Client: The target is a bacterial ParD-like antitoxin from a type II toxin-antitoxin system.

Target sequence: MSVAVRISNSLAIKAKIRSKAMHRSVAGQIEYWAKMGEILEDNPDLSFAFVQEILIGKEEAENSELTPYEFQ

Starting antibody Fv: VH: EVKLVESGGGLVQPGGSLKLSCATSGFTFSKNRMYWVRQNSEKRLEWVAFIFATGNITFYADIVKGRFTISRDNAKNTLYLQMSRLKSEDTAMYYCTRVPSEEDKEDKYGSAFIDWGQGTLVTVSA VL: DIQMTQTTSSLSASLGDRVTISCRASQDVENYVNWYQQKPDGTVKLLIFYASKLQSGVPSRFSGSGSGTDYSLTISNLEQEDIATYFCQQAYIARTTFGGGTKLEIL

Predicted structure:
């Protein structure tokens, strides 16, 4: 379930550019930044690399490209 | 006094399942990221999985992904590890560990395991 | 993955000695290195976090140092209770890893 929000044009333009480089939808790129910021703010002890790794791993799991063995 | 008490280990055949529990007290469980870490017979330490305070984020070591599920019940102050399709290489002492929260007032702990349980032994043997 | 290497697996020393245990990361871990003590009975406790910060309740004879890829734990004025195995850990990335451990024996 999703909700609509308004964001600035400048952020939307940056998200459009970055999403193509990162192979995400525009909305996915904005959500990635928002999740990254939320986790870093709530967990100031974690490195950027740490949080980036868990968010990329979550994206890989959500894309459902799991090996057949992992379902057994 | 912080306490982490693991239970649910035992002897199981390859392909079998076990569910580990970690009963906690002495800290605000719902504010702490929690980990499972294991130590094999060669005394090598290996993280298994972690879960964020609200349970919204979980992360697994590649060698257990798809077979193990970490979960928590913040109302019961309990951490869980559901293990399935167990292999002989999963034989280890399994520790429940806590990493700091903002209440610990240090800003550079990282994923430092400040409290460890005594462990519960899982043996996977044919 | 980031490999943590403790090349010395076993170390013998005398009461009152100063020992240094080394740990090398396969890449820069930006001081996200922690040190643990595991007693013979299996109990584990945190000694040092973020390369050099002393955990509350740990004697000041323990200290950590290093940066980049090279880190060390120093124990000054060894006491009988320091018989243990010492592990380093990188917590720079989510796939955290430990060194193989260094067992300290006191003669």
């Amino acid at each position: 379930m999703s909700v609509a929000v308004r964001i600035s044009n400048s952020l939307a333009i940056k998200a459009k550019i970055r999403s193509k480089a990162m192979h995400r939808s525009v909305a996915g790129q904005i959500e990635y930044w928002a999740k990254m910021g939320e986790i870093l703010e709530d967990n100031p002890d974690l490195s950027f690399a740490f949080v980036q790794e868990i968010l990329i791993g979550k994206e890989e799991a959500e894309n459902s490209e799991l090996t057949p063995y992992e379902f057994q | 006094e912080v306490k982490l008490v693991e239970s649910g280990g035992g002897l199981v055949q390859p392909g079998g399942s076990l569910k580990l529990s970690c009963a906690t007290s002495g800290f605000t469980f719902s504010k702490n990221r929690m980990y499972w870490v294991r130590q094999n017979s060669e005394k090598r330490l290996e993280w298994v999985a972690f879960i964020f305070a609200t349970g919204n984020i979980t992360f697994y070591a590649d060698i257990v992904k798809g077979r193990f599920t970490i979960s928590r019940d913040n109302a019961k102050n309990t951490l869980y590890l559901q293990m399935s399709r167990l292999k002989s290489e999963d034989t280890a002492m399994y520790y429940c560990t806590r990493v700091p929260s903002e209440e610990d007032k240090e800003d550079k702990y990282g994923s430092a395991f400040i409290d460890w349980g005594q462990g519960t032994l899982v043996t996977v043997s044919a | 993955d980031i490999q943590m290497t403790q090349t010395t697996s076993s170390l013998s020393a005398s009461l009152g000695d100063r020992v240094t245990i080394s740990c090398r990361a396969s890449q820069d871990v930006e001081n996200y290195v922690n040190w643990y003590q595991q007693k013979p009975d299996g109990t584990v406790k945190l000694l040092i976090f973020y390369a050099s910060k002393l955990q509350s309740g740990v004697p000041s004879r323990f200290s950590g140092s290093g940066s980049g890829t090279d880190y060390s734990l120093t124990i000054s004025n060894l006491e009988q209770e320091d018989i243990a195995t010492y592990f380093c850990q990188q917590a720079y990335i989510a796939r955290t890893t430990f060194g193989g451990g260094t067992k300290l024996e006191i003669l």

Consultant: Every structure and outcome here is a computed view of the interface, not a laboratory measurement.

Client: Numbering sequentially along each chain, I'm tempted to drop VL A94→L from the panel. Would that mean missing a better binder?

Consultant: No, drop it; predicted binding declines. In CDR-L3, VL A94 nestles against target F50 and E53, with a backbone hydrogen bond to E53. With leucine, the complex has no reliable placement, which suggests too little room for a larger side chain.

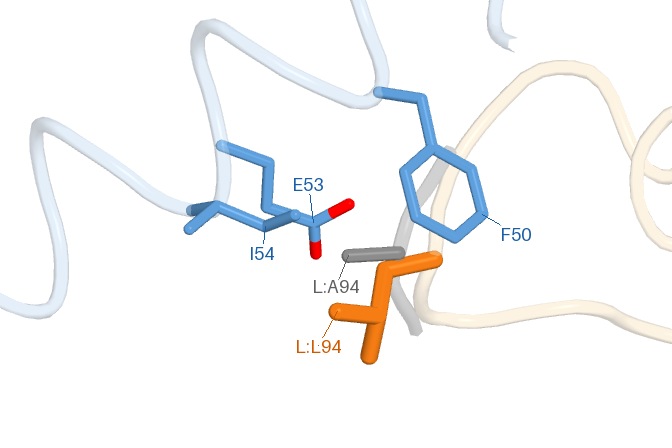
VL A94→L near target F50, E53 and I54, with the old side chain gray, the new one orange and target residues blue. Throughout, dashed lines are the polar contacts of just the one model drawn; the text follows the consensus of the predictions, so the two can differ.

Client: Do VH R33→S, VH I57→L, VH E102→S and VL R95→M together improve recognition of the target?

Consultant: No, predicted recognition worsens sharply. VH R33 hydrogen-bonds to target N43, forms a salt bridge with D45 and lies against L46, while VL R95 forms a salt bridge with target E53. VH I57 contacts target I39 and I54, and VH E102 grazes E41 and D42. The candidate's binding mode is uncertain. Losing both positive charges is a plausible cause, but no single change can be blamed.

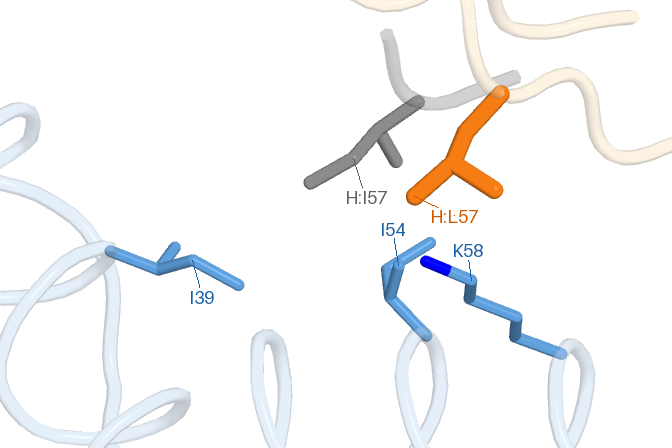
VH I57→L beside target I39, I54 and K58.

Client: Is VH D107→E an upgrade over the parent sequence?

Consultant: No, it's predicted to be a sideways move, so the parent stays. VH D107, in CDR-H3, only brushes target P44 and D45. Glutamate keeps the charge and makes no lasting contact, so little seems to be gained or lost.

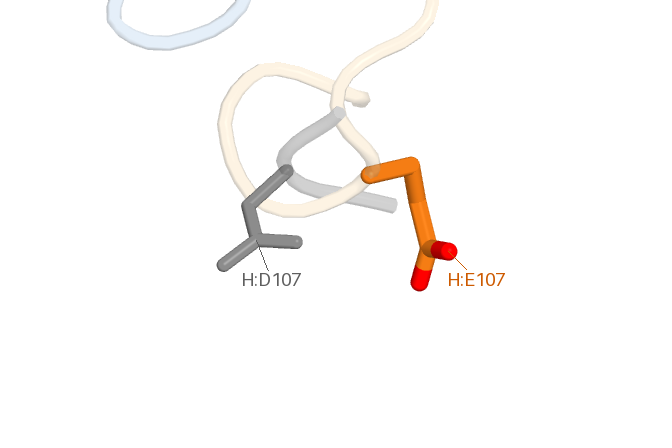
VH D107→E, with no target residue close enough to be drawn.

Client: Would I miss a better binder by dropping the candidate with VH I57→L, VH E102→M, VL Y32→F and VL R95→K?

Consultant: No, drop it; binding is expected to weaken, and the docking becomes uncertain. Leucine reshapes the contact with target I39 and I54, and methionine replaces an acid at the interface's edge. VL Y32, which rests against target S47, loses its hydroxyl. Lysine keeps the charge facing target E53 but lacks arginine's broad hydrogen-bonding group. Even mostly conservative changes can be costly together, though their shares can't be separated.

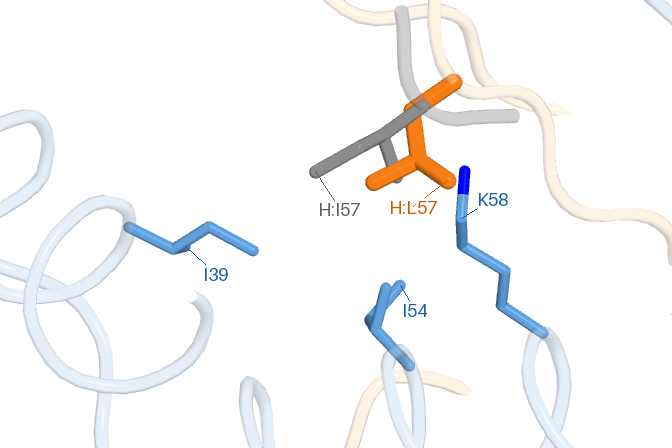
VH I57→L, with target I39, I54 and K58 around it.

Client: Does VH S111→Y confer improved recognition?

Consultant: No, modelled recognition is far poorer. VH S111, in CDR-H3, just reaches target F50. Tyrosine might seem a natural partner for that ring, but no dependable complex emerges. It is probably too bulky for the space.

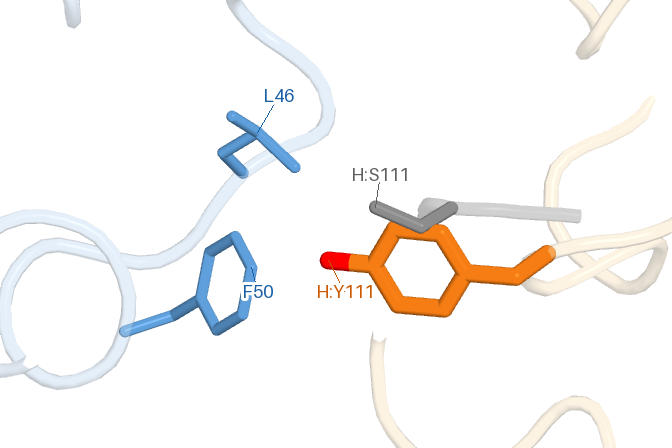
VH S111→Y near target L46 and F50.

Client: Is VL A94→H an upgrade for binding?

Consultant: No, it's a large predicted downgrade. Alanine's close fit against target F50 and E53 gives way to an unresolved binding mode. Histidine and leucine differ in chemistry but both outsize alanine, so crowding is the likeliest explanation for both.

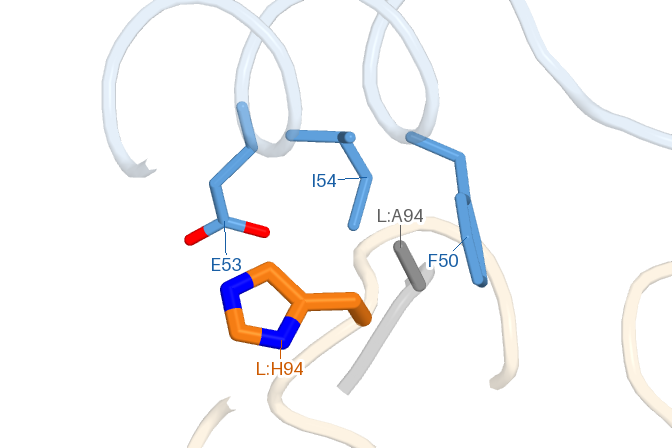
VL A94→H beside target F50, E53 and I54.

Client: I'm tempted to drop VL R95→L. Would I be missing anything?

Consultant: No, drop it; predicted binding falls steeply. VL R95 engages target E53 through a salt bridge, close contact and a backbone hydrogen bond. Leucine can't pair with a carboxylate, and the complex no longer settles convincingly. Tested alone, this change points to the arginine as an anchor.

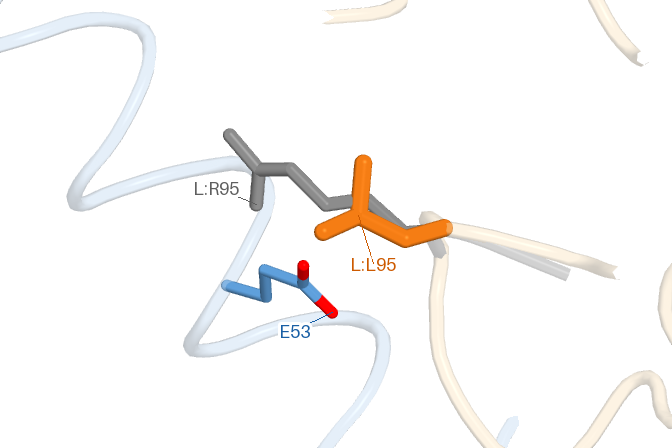
VL R95→L facing target E53.

Client: Does VH G110→S improve recognition?

Consultant: Yes, predicted recognition improves, and this becomes the parent sequence. Like the glycine, the serine only skims target D45. The gains are elsewhere: VH S111 now hydrogen-bonds to D45, and VH F52 meets target L46. Serine may restrict a flexible CDR-H3 and so position its neighbors better.

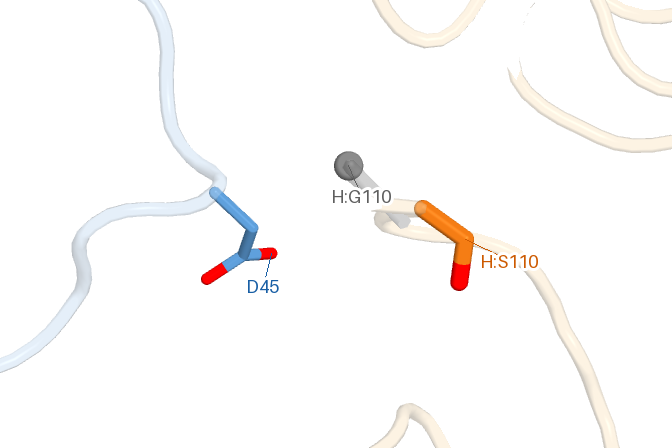
VH G110→S next to target D45.

Client: Is VH S111→P an upgrade over that parent?

Consultant: Yes, it's a predicted upgrade, and we carry it forward. Serine's hydrogen bond to target D45 goes, but proline sits against both D45 and L46. Its compact ring plausibly supplies nonpolar surface and stiffens the loop without tyrosine's bulk.

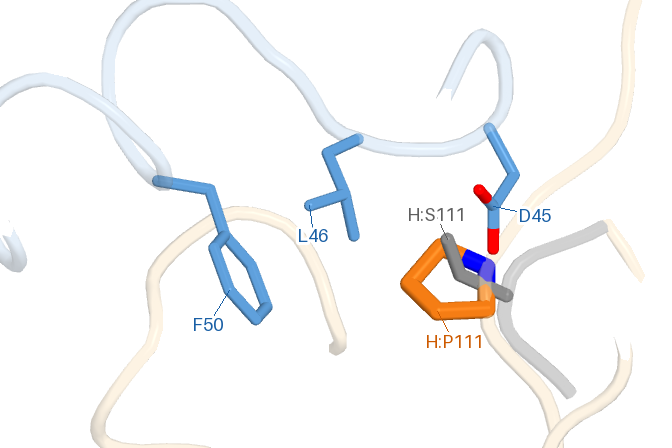
VH S111→P among target D45, L46 and F50.

Client: If I drop VL Y92→G, do I miss a better binder?

Consultant: No, drop it; computed binding declines severely. VL Y92 lies against target S47 and A49, with a backbone hydrogen bond to S47. Glycine retains only a bond between the backbones, and the antibody shifts. VH F52, I57 and F59 pick up target N43, K58 and F50, respectively. However, VH P111 loses target L46, VL Y32 loses S47 and VL A94 loses F50. The tyrosine side chain seems to brace the whole arrangement.

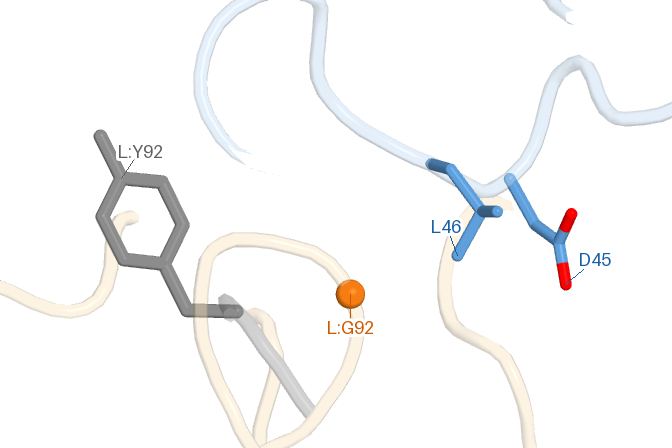
VL Y92→G, with the old binder laid onto the new pose and target D45 and L46 drawn.

Client: Does reverting with VH S110→G confer improved recognition?

Consultant: No, recognition is predicted to worsen, so serine stays. Where serine barely reaches target D45, glycine makes a backbone-to-backbone hydrogen bond, and VH P111 gains target F50. Yet VH Y109 and P111 both lose their close fit against D45. Serine's value again appears to lie in shaping the loop.

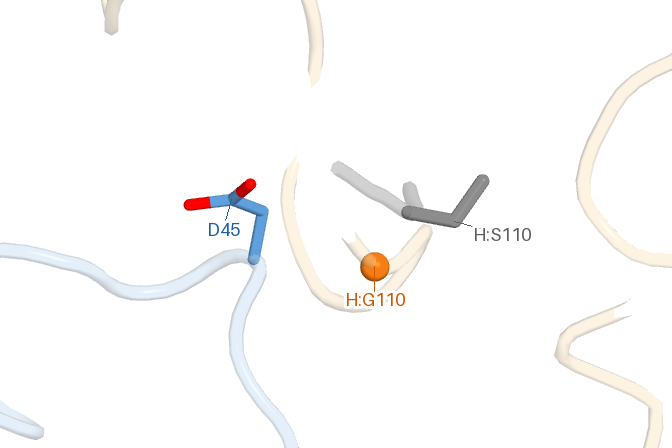
VH S110→G beside target D45.

Client: Is VH F52→W an upgrade?

Consultant: No, it's a major downgrade in predicted binding. VH F52, in CDR-H2, covers target I39, L46 and I54, a hydrophobic patch. Tryptophan keeps those and adds N43, but VH I57 loses target I39 and VH P111 loses D45. The larger ring may push its neighbors out of place.

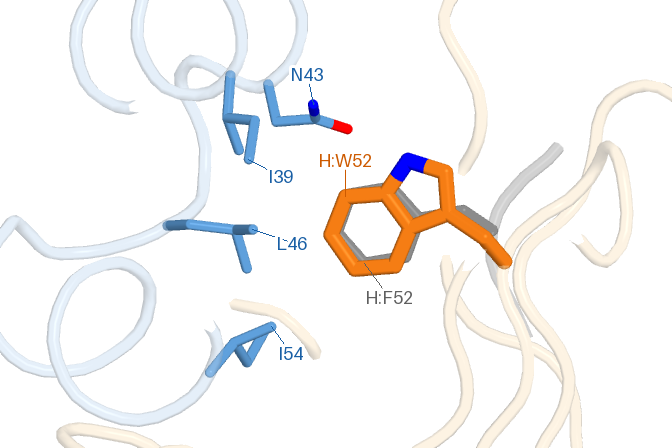
VH F52→W against target I39, N43, L46 and I54.

Client: I'm tempted to drop the combination of VH Y109→P, VH P111→S, VL I93→T and VL R95→S. Would that cost me a better binder?

Consultant: No, drop it; expected binding declines. VH Y109 rests on target P44 and D45, whereas proline only grazes D45. Serine at VH 111 loosens the contact with target D45 and L46, and VH F52 loses L46 too. VL 93 remains marginal. VL S95 still hydrogen-bonds to target E53, but the salt bridge is gone. Any of these losses could contribute.

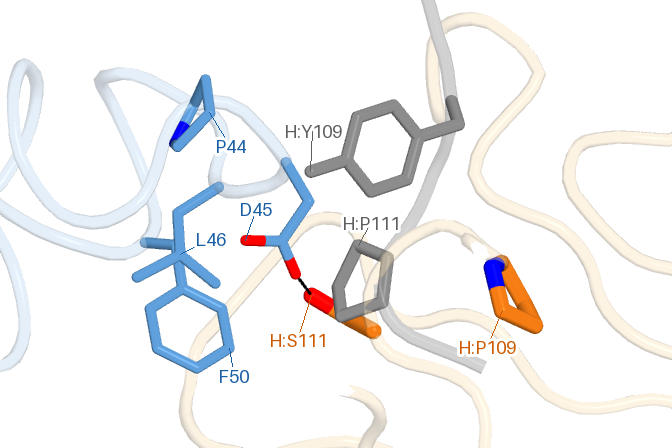
VH P111→S and VH Y109→P near target P44, D45, L46 and F50.

Client: Do VH D107→F, VH Y109→E, VL A91→I and VL I93→T together improve recognition?

Consultant: Yes, modelled recognition improves, and all four enter the parent sequence. VH D107 has no stable contact, but phenylalanine settles onto target P44 and D45, the surface VH 109 largely gives up on becoming glutamate. VL 91 stays at the fringe of target F50, and VL 93 at the fringe of A49, F50 and E53. VH I57 gains contact with target I54, while VH F52 loses I39. An aromatic ring suits a proline surface, so VH F107 is an appealing explanation, but no candidate isolates it.

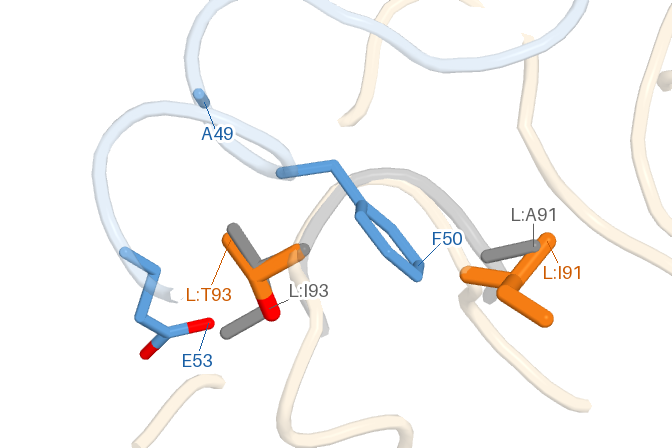
VL I93→T and VL A91→I near target A49, F50 and E53.

Client: Is the set VH E102→K, VH E106→N, VH S110→G and VL S52→N an upgrade?

Consultant: No, predicted binding is about the same, so the parent stays. VH E102 touches target P44; lysine keeps that, adds contact and a salt bridge with D42, and hydrogen-bonds to the E41 backbone. VH 110 still only skims target D45, and neither VH 106 nor VL 52 holds the target before or after. Glycine at VH 110, unfavorable earlier, might offset a gain from lysine, but the contacts don't settle that.

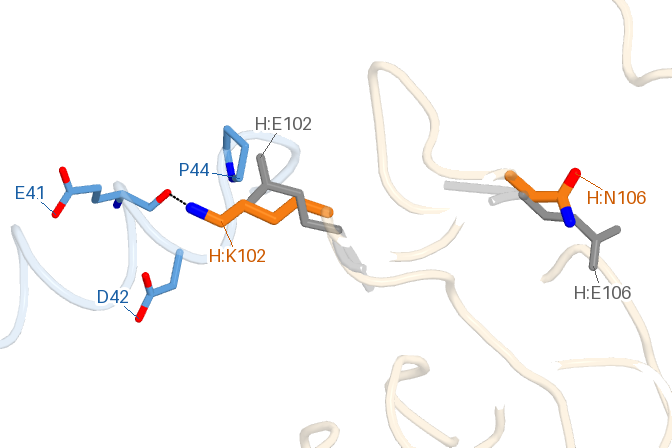
VH E102→K and VH E106→N, with target E41, D42 and P44.

Client: Which sequence comes out best overall?

Consultant: The one carrying VH D107→F, Y109→E, G110→S and S111→P, plus VL A91→I and I93→T. Its predicted binding is far better than the starting antibody's, and its interface is modelled with confidence.

Final sequence: VH: EVKLVESGGGLVQPGGSLKLSCATSGFTFSKNRMYWVRQNSEKRLEWVAFIFATGNITFYADIVKGRFTISRDNAKNTLYLQMSRLKSEDTAMYYCTRVPSEEDKEFKESPAFIDWGQGTLVTVSA VL: DIQMTQTTSSLSASLGDRVTISCRASQDVENYVNWYQQKPDGTVKLLIFYASKLQSGVPSRFSGSGSGTDYSLTISNLEQEDIATYFCQQIYTARTTFGGGTKLEIL

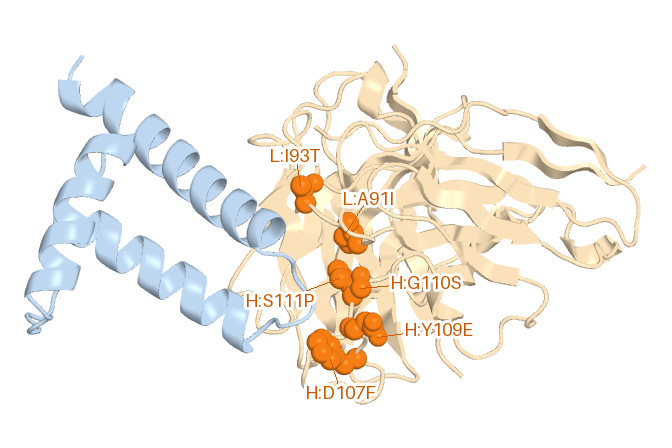
The whole final complex, with the target pale blue, the binder pale orange and side chains that differ from the start as orange spheres.

Client: What does this target want from a binder?

Consultant: The predictions favor hydrophobic coverage flanked by positive charges. VH F50, F52, I57 and F59 together cover target I39, L46, F50 and I54. Arginine at VH 33 pairs with target D45, and arginine at VL 95 with E53, though only the latter is changed in isolation. VL Y92 and Y32 support target S47, and VL 94 does best as a small alanine against F50 and E53.

Along the target's loop from P44 to L46, the predictions favor a CDR-H3 with serine at VH 110, compact proline at VH 111 and, less certainly, an aromatic ring at VH 107. They argue against extra bulk at VL 94, VH 52 or VH 111, stripping the ring from VL 92, or replacing VL R95 with a hydrophobic residue. A new contact is a poor bargain if the neighboring ones are lost.